# Tuning a nanobody against a Nitrospirota peroxiredoxin

The target is a protein from Nitrospirota annotated as a peroxiredoxin.

Target sequence: MAAEMLGIMITKYEHPKHIVGIVKAARAAGRPVTIFLTDEGVRFTKDPTFLELITLDGVEISSCDHSRERVGIEEKADGISYGTQYNNAGMLQDSARVLVF

The binder is a nanobody with this starting sequence: QVQLVESGGGSVQAGGSLRLSCAASGSTSGIRLSGWYRQAPGKQRELVAAIFASGLIFYADFVKGRFTISRDNAKNTVYLQMNSLKPEDTAVYYCKAIVAFDPYGTGYERYWGQGTQVTVSS

Predicted starting complex, target first:
């Protein structure tokens, strides 16, 4: 059966190891994962523990570009998609489950 | 589009060394991550090493300093130097690239090479 996509919306910069653990567990179960960073969650783009997730197959990471600018992060992280419109809403609509942090 | 061609695989005795190369061709300016993955018979494909366009590098825990990933941007080539090889390193090694659709980072495509066999005998 096609594995259900797991959507994760991250709004706060907390618990990088727990987030990584959840994503790795979902990938071990064969579930594709899509992650949306917004608000203070965009600070994860500077967190080396979190950035490991970009190396995993089946993980897509998107970030709100407006939030990046607002919190003062000048550079975009390689391998993270930055959106200016509904890319994140469409991502969450395709997910069987959505976790919010 | 990007095409990836691996080379440098082969057979070697335990304790030996091999250097894998992954030459990228096509629209290579958008490459944001290059990496080496391996798959042994009956096992899932796993990360070996990755290098980001920024220079950030990740190694899998099993590497333990034995392998080094490096990049020659002029040749659009990524290398994996494998030293102190063990029979457990026997696998097909694949090159992967993550390539941006555009310079603004709105999305990415993923490309794989065909793989190169590494066999380490005791």
């Amino acid at each position: 059966m096609a594995a259900e996509m797991l959507g994760i919306m991250i709004t706060k910069y907390e618990h990088p190891k727990h987030i990584v653990g959840i994503v790795k567990a979902a990938r071990a179960a064969g579930r594709p994962v899509t992650i949306f960073l917004t608000d203070e969650g965009v600070r994860f783009t500077k967190d080396p523990t979190f950035l490991e997730l970009i190396t995993l197959d089946g993980v897509e990471i998107s970030s709100c570009d407006h939030s990046r600018e607002r919190v003062g992060i000048e550079e975009k992280a390689d391998g993270i998609s930055y959106g200016t419109q509904y890319n994140n809403a469409g991502m969450l609509q395709d997910s069987a489950r959505v976790l919010v942090f | 589009q990007v095409q990836l061609v691996e080379s440098g695989g082969g057979s070697v005795q335990a304790g030996g060394s091999l250097r894998l190369s992954c030459a990228a061709s096509g629209s290579t300016s958008g490459i944001r991550l290059s990496g080496w993955y391996r798959q042994a018979p009956g096992k899932q494909r796993e990360l070996v090493a990755a290098i980001f366009a920024s220079g950030l590098i990740f190694y899998a825990d099993f590497v333990k300093g034995r392998f080094t990933i490096s990049r020659d941007n002029a040749k659009n080539t990524v290398y994996l130097q494998m030293n102190s090889l063990k029979p457990e390193d026997t696998a097909v090694y694949y090159c992967k690239a993550i390539v941006a659709f555009d310079p603004y980072g709105t999305g990415y495509e993923r490309y794989w090479g065909q793989g190169t066999q590494v066999t380490v005998s005791s």

The site centres on two stretches of the target. One runs from a helix bearing L51, E52, I54 and T55, through loop residue D57, to E60 on a strand. The other runs along a loop from K76 to I80 and into a strand at S81 and Y82. Numbering is sequential along each chain and follows no antibody scheme.

All structures and effects on binding here are computed, not measured. Each step starts from the best design so far.

## Step 1: F52A and T106V

Binder F52, in CDR2, rests on target I54 and T55, while T106 in CDR3 grazes target S81 and Y82. Do F52A and T106V weaken or strengthen the grip?

Result: They greatly weaken the predicted grip and are dropped. No reliable complex emerges. Losing the phenyl ring probably leaves a gap against the helix, though T106V may contribute.

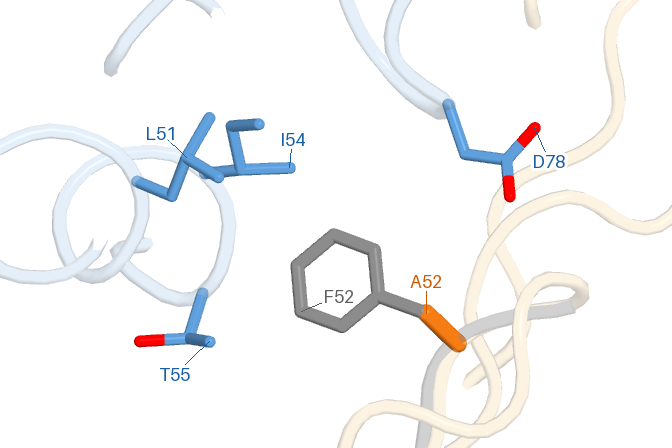
F52A overlaid on the earlier complex, with the old side chain gray, the new one orange, and target L51, I54, T55 and D78 blue. These views use one predicted model apiece and draw its polar contacts as dashes; only those that persist from model to model count as bonds in the text.

## Step 2: R32L and T106R

Binder R32, in CDR1, lies against target D78, and binder T106 skims target S81 and Y82. Do R32L and T106R improve recognition of the target?

Result: No, predicted recognition worsens sharply, and neither is kept. The binder's placement becomes uncertain. Removing a positive charge beside an aspartate could be costly, as could adding a bulky arginine at the rim.

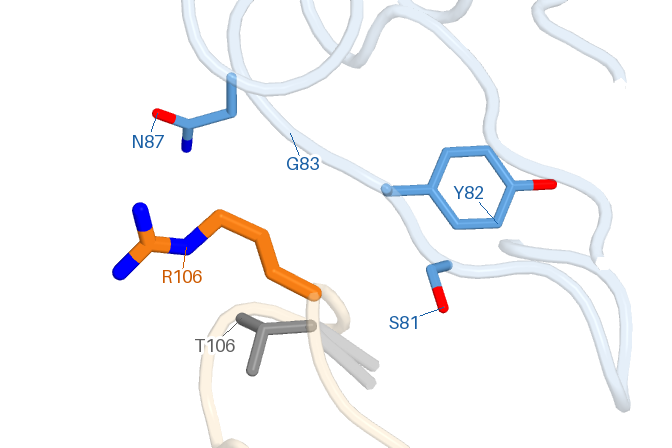
T106R with target S81, Y82, G83 and N87.

## Step 3: F52Y

This substitution adds a hydroxyl to the binder ring that meets target I54 and T55. After F52Y, how well does the nanobody bind?

Result: Far less well, by prediction, so phenylalanine stays. The variant has no dependable docked position. One plausible reading is that this spot lacks the room, or the hydrogen-bond partner, that a hydroxyl needs.

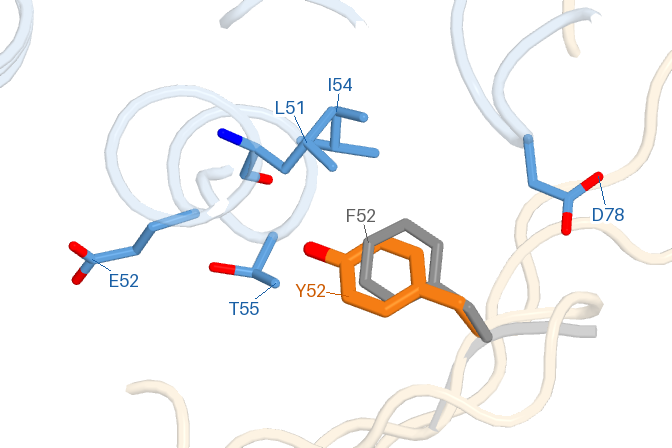
F52Y overlaid on the earlier complex, near target L51, I54, T55 and D78.

## Step 4: T106Y and Y108W

In CDR3, Y108 lies on target G79 and I80 and hydrogen-bonds to their backbone, while T106 brushes target S81 and Y82. Do T106Y and Y108W loosen or tighten the hold?

Result: They loosen the modelled hold and are set aside. The new contacts cannot be trusted. Tryptophan lacks tyrosine's hydroxyl, and two enlarged side chains may crowd the loop.

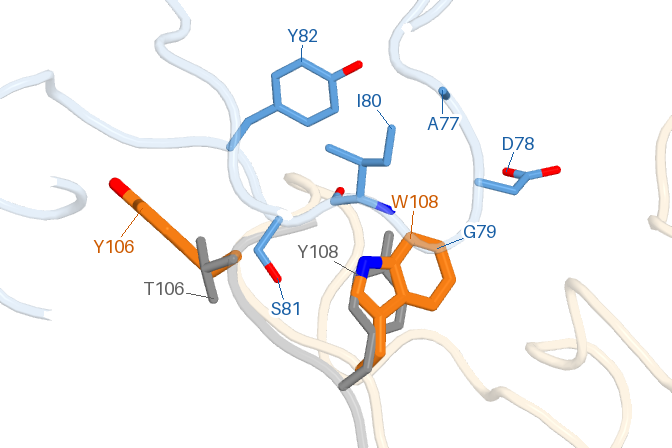
Y108W and T106Y beside the target stretch from A77 to Y82.

## Step 5: R32H and Y108D

Binder R32 contacts target D78, and binder Y108 covers target G79 and I80. Do R32H and Y108D confer better recognition?

Result: No, computed recognition is much worse, and the starting design stands. No clear binding arrangement is found. Both substitutions shift the binder toward negative charge, which probably suits this acidic site poorly.

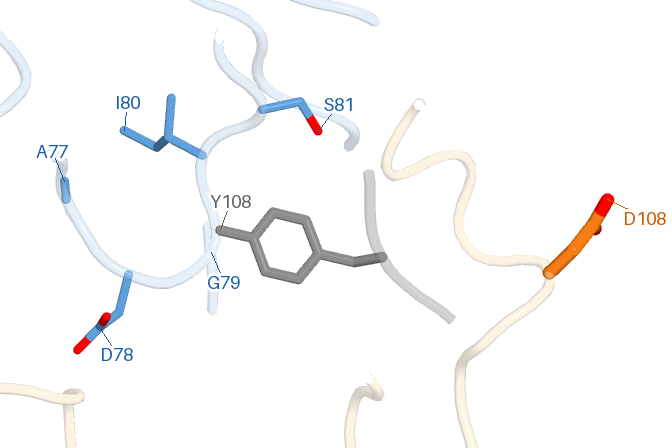
Y108D superimposed on the earlier complex, with target A77 through S81.

## Step 6: G107L and R110L

In CDR3, G107 just reaches target S81, and R110 forms a salt bridge with target E60. After G107L and R110L, how well does the nanobody bind?

Result: It is expected to bind far less well, and both are discarded. Its position on the target is unresolved. Leucine cannot replace the salt bridge, and losing glycine may also restrict the loop's shape.

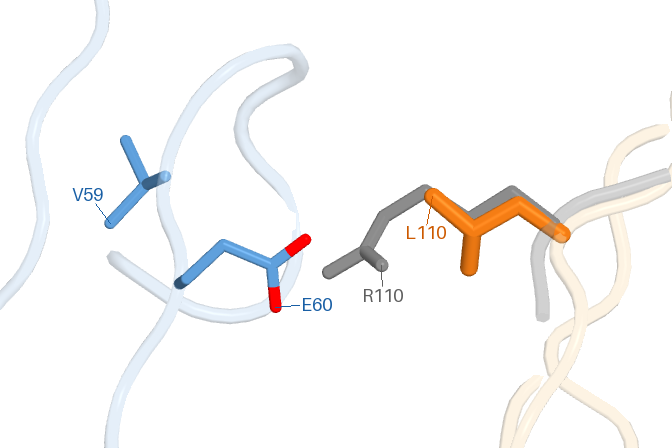
R110L overlaid on the earlier complex, beside target V59 and E60.

## Step 7: L33S and T106S

L33 in CDR1 has marginal contact with target I54 and T55, as binder T106 does with target S81 and Y82. Do L33S and T106S weaken or strengthen the grip?

Result: They weaken it severely in the prediction and are not kept. There is no convincing complex, and such faint original contacts do not explain the loss. Binder L33 might help support the neighbouring loops.

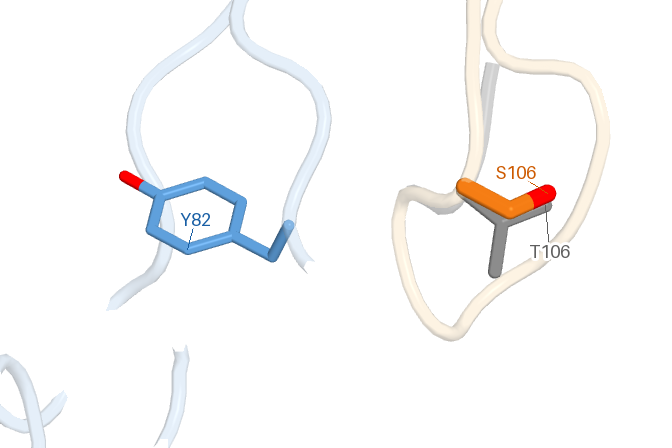
T106S next to target Y82.

## Step 8: S54D and T106V

Binder S54, in CDR2, grazes target D78, while binder T106 sits at the edge of target S81 and Y82. Do S54D and T106V improve recognition?

Result: No, predicted recognition falls steeply, so the starting design remains. The docking is unreliable. Repulsion between the new aspartate and target D78 is plausible, but T106V also features in the loss at step 1 and could share the blame.

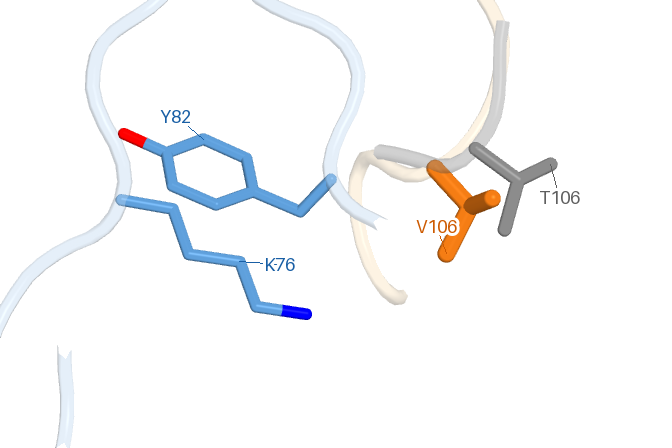
T106V with target K76 and Y82.

## Step 9: A53L and R110K

A53 in CDR2 lightly contacts target D78, and binder R110 pairs with target E60. After A53L and R110K, how well does the nanobody bind?

Result: Better than before, by prediction, making this the best design so far. Binder K110 keeps the salt bridge, L53 still only brushes target D78, and binder Y108 now leans on that aspartate too. Lysine appears sufficient for the charge pair. The gain may reflect a small settling of the loops, and cannot be assigned to either substitution.

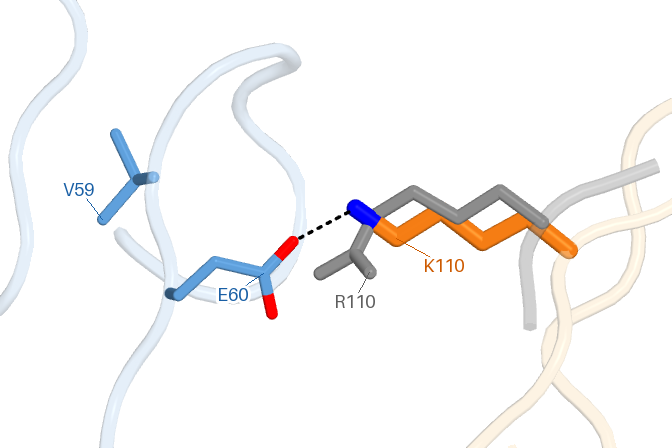
R110K beside target V59 and E60.

## Step 10: F58V and Y108K

F58 in CDR2 lies across target L51, E52 and T55. Binder Y108 rests along target D78 to I80 and bonds to the backbone there. Do F58V and Y108K loosen or tighten the hold?

Result: They loosen the computed hold greatly, and the step 9 design stays. The variant cannot be placed with confidence. Removing a ring from each half of the interface probably sacrifices too much close contact.

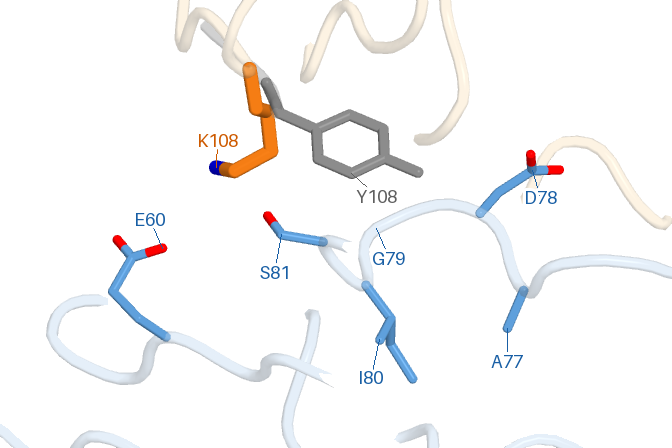
Y108K overlaid on the earlier complex, with target E60 and A77 through S81.

## Step 11: K96R

Binder K96, at the base of CDR3, makes a salt bridge with target D57. Does K96R confer improved recognition?

Result: Yes, predicted recognition improves, and K96R joins A53L and R110K in the best design so far. Arginine retains the salt bridge and adds a hydrogen bond to the backbone of target T55. Its broad guanidinium group likely helps by reaching the acid and the backbone at once.

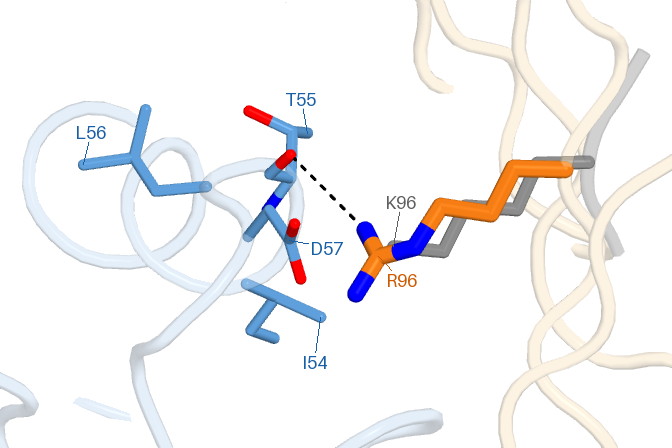
K96R with target I54, T55, L56 and D57.

## Step 12: Y104R

Y104 in CDR3 hydrogen-bonds to target K76 through its own backbone. After Y104R, how well does the nanobody bind?

Result: Less well in the model, so tyrosine stays. The backbone bond survives, and binder framework Q44 gains a hydrogen bond to the backbone of target A28. These contacts do not explain the decline. The ring may support the loop, or a positive charge may be unwelcome near target K76.

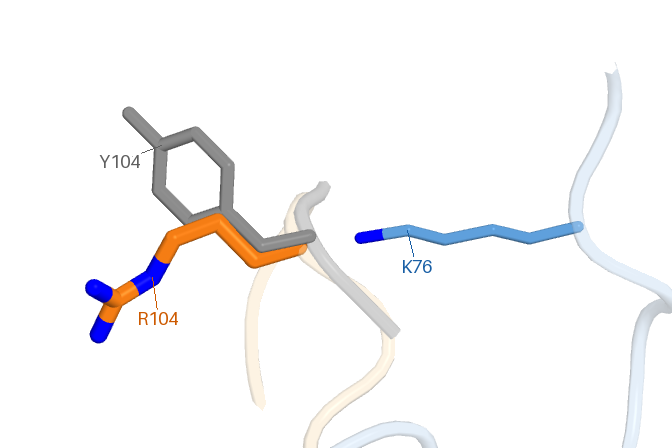
Y104R beside target K76.

## Step 13: F58H and R96H

Binder F58 covers target L51, E52 and T55, while binder R96 engages target D57 and the T55 backbone. Do F58H and R96H weaken or strengthen the grip?

Result: The predicted grip is far weaker, and both are rejected. No trustworthy interface forms. Histidine is more polar than phenylalanine, and shorter and usually uncharged compared with arginine, so both contact points may suffer.

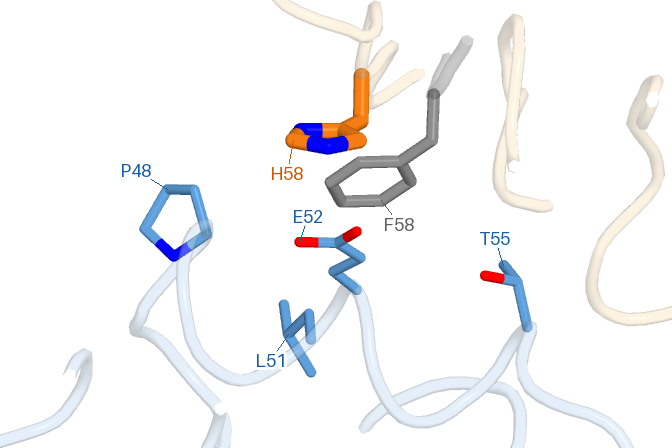
F58H with target P48, L51, E52 and T55.

## Step 14: F58M

Here a flexible, nonpolar chain replaces the binder ring lying on target L51, E52 and T55. Does F58M improve recognition?

Result: No, modelled recognition worsens, and phenylalanine is retained. Methionine still meets target L51 and E52, but both it and binder A50 lose touch with target T55. Binder K110 gains a hydrogen bond to the backbone of target V59, which apparently does not offset the looser fit on the helix.

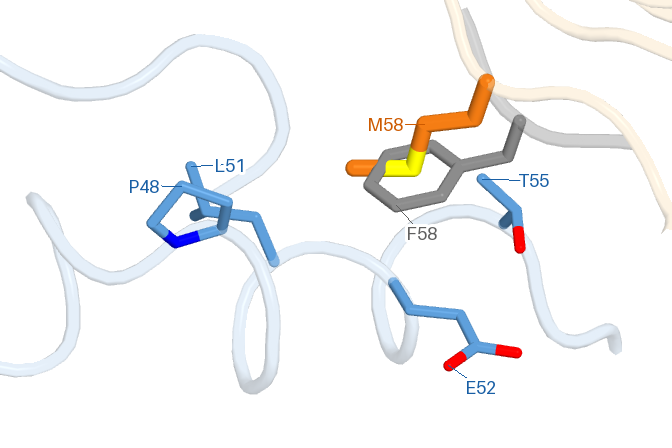
F58M with target P48, L51, E52 and T55.

## Step 15: R96N and Y108K

Binder R96 bonds to target D57 and T55, and binder Y108 to target G79 and I80. After R96N and Y108K, how well does the nanobody bind?

Result: Much less well, as computed, leaving the step 11 design in place. The bound arrangement is uncertain. Neutral asparagine cannot form the salt bridge, and lysine probably fits the target loop less well than a flat ring.

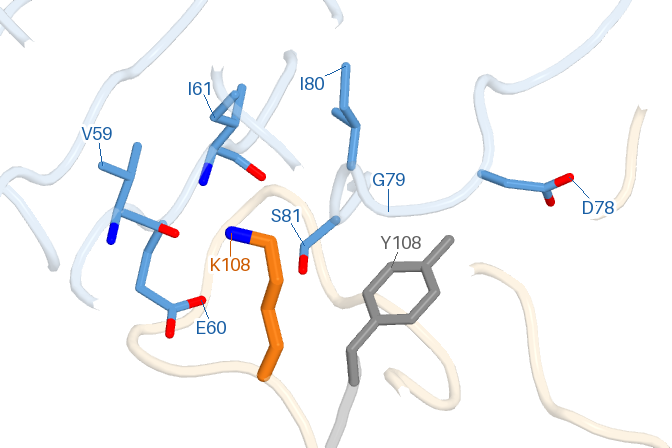
Y108K superimposed on the earlier complex, near target E60 and D78 through S81.

## Step 16: F52V and G107E

Binder F52 sits against target I54 and T55, and binder G107 skims target S81. Do F52V and G107E loosen or tighten the hold?

Result: They loosen the predicted hold drastically, and neither is carried forward. No dependable contacts can be read. Valine may be too small to fill the ring's place, while glutamate could strain CDR3 or be repelled by the acidic site.

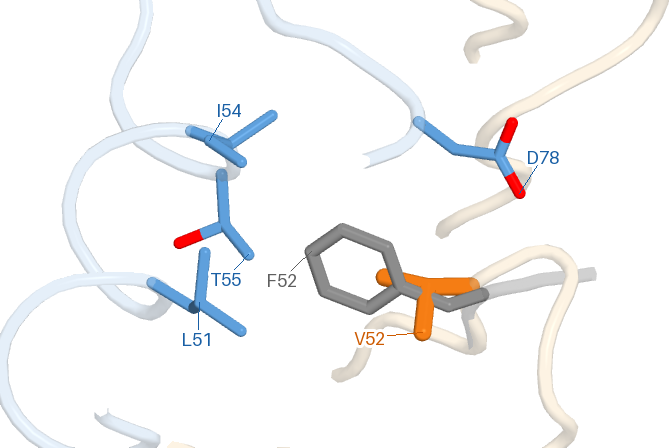
F52V overlaid on the earlier complex, with target L51, I54, T55 and D78.

## Step 17: G105D and Y108H

G105 in CDR3 makes a backbone-to-backbone hydrogen bond with target Y82. Binder Y108 lies on target G79 and I80 and bonds to their backbone. Do G105D and Y108H confer better recognition?

Result: Yes, predicted recognition improves, and both enter the best design so far. Binder D105 keeps the backbone bond. H108 gives up tyrosine's hydrogen bonding but stays on target G79 and I80, and now touches and hydrogen-bonds to target S81.

Elsewhere, the backbones of binder L53 and S54 gain hydrogen bonds to target D78. Binder R32 loses a salt bridge it had by now formed with that aspartate, and binder F58 loses contact with target T55. The smaller ring may let the binder reseat, though neither substitution is tested alone.

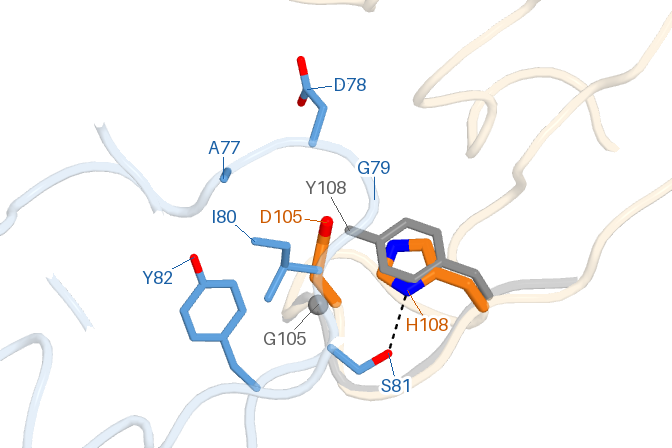
Y108H and G105D along target A77 through Y82.

## Step 18: Y104N

Binder Y104 still meets target K76 through a backbone hydrogen bond. After Y104N, how well does the nanobody bind?

Result: Far less well, by prediction, so tyrosine is kept. No reliable complex is obtained. Asparagine could in principle make the same backbone bond, so that contact does not explain the loss. Together with Y104R, this suggests that the tyrosine side chain helps shape CDR3.

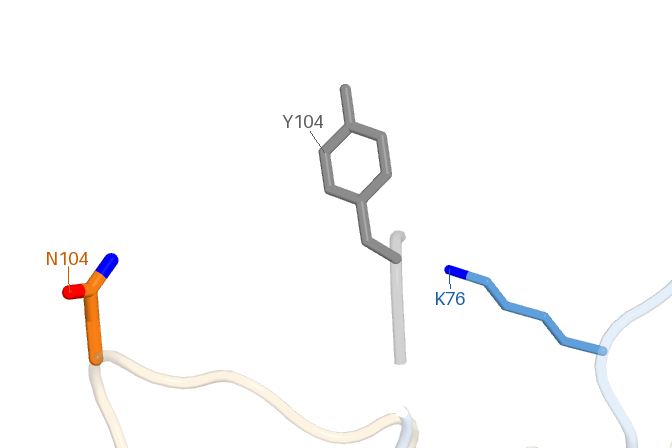
Y104N overlaid on the earlier complex, beside target K76.

## The resulting design

The best design overall comes from step 17 and carries A53L, K96R, G105D, Y108H and R110K. It is predicted to bind far better than the start, and its interface is modelled with confidence.

Final sequence: QVQLVESGGGSVQAGGSLRLSCAASGSTSGIRLSGWYRQAPGKQRELVAAIFLSGLIFYADFVKGRFTISRDNAKNTVYLQMNSLKPEDTAVYYCRAIVAFDPYDTGHEKYWGQGTQVTVSS

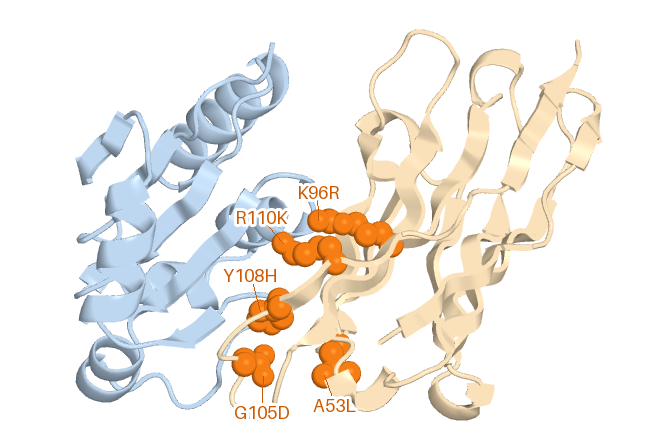
The whole final complex, with the target pale blue, the binder pale orange, and side chains that differ from the start as orange spheres.

## What does this target want from a binder?

Against the target helix, the predictions favor nonpolar rings at binder positions 52 and 58, with binder Y37, L47 and A50 gathered around target T55. Even tyrosine at 52 or methionine at 58 fares worse than phenylalanine.

Opposite target D57 and E60, they favor positive side chains. Arginine outperforms lysine at binder 96, while either makes the salt bridge at 110.

Along target K76 to Y82, they favor hydrogen bonds from the binder backbone at 53, 54, 104 and 105, with tyrosine retained at 104. Binder 108 appears to suit a modest ring that can hydrogen-bond, with histidine doing best in the company of D105.

The predictions argue against removing these rings or positive charges and, less certainly, against acids at binder 54, 107 or 108. Every variant altered at binder 32, 33, 106 or 107 also loses ground, but always alongside a second substitution, so the case for leaving those positions alone is tentative.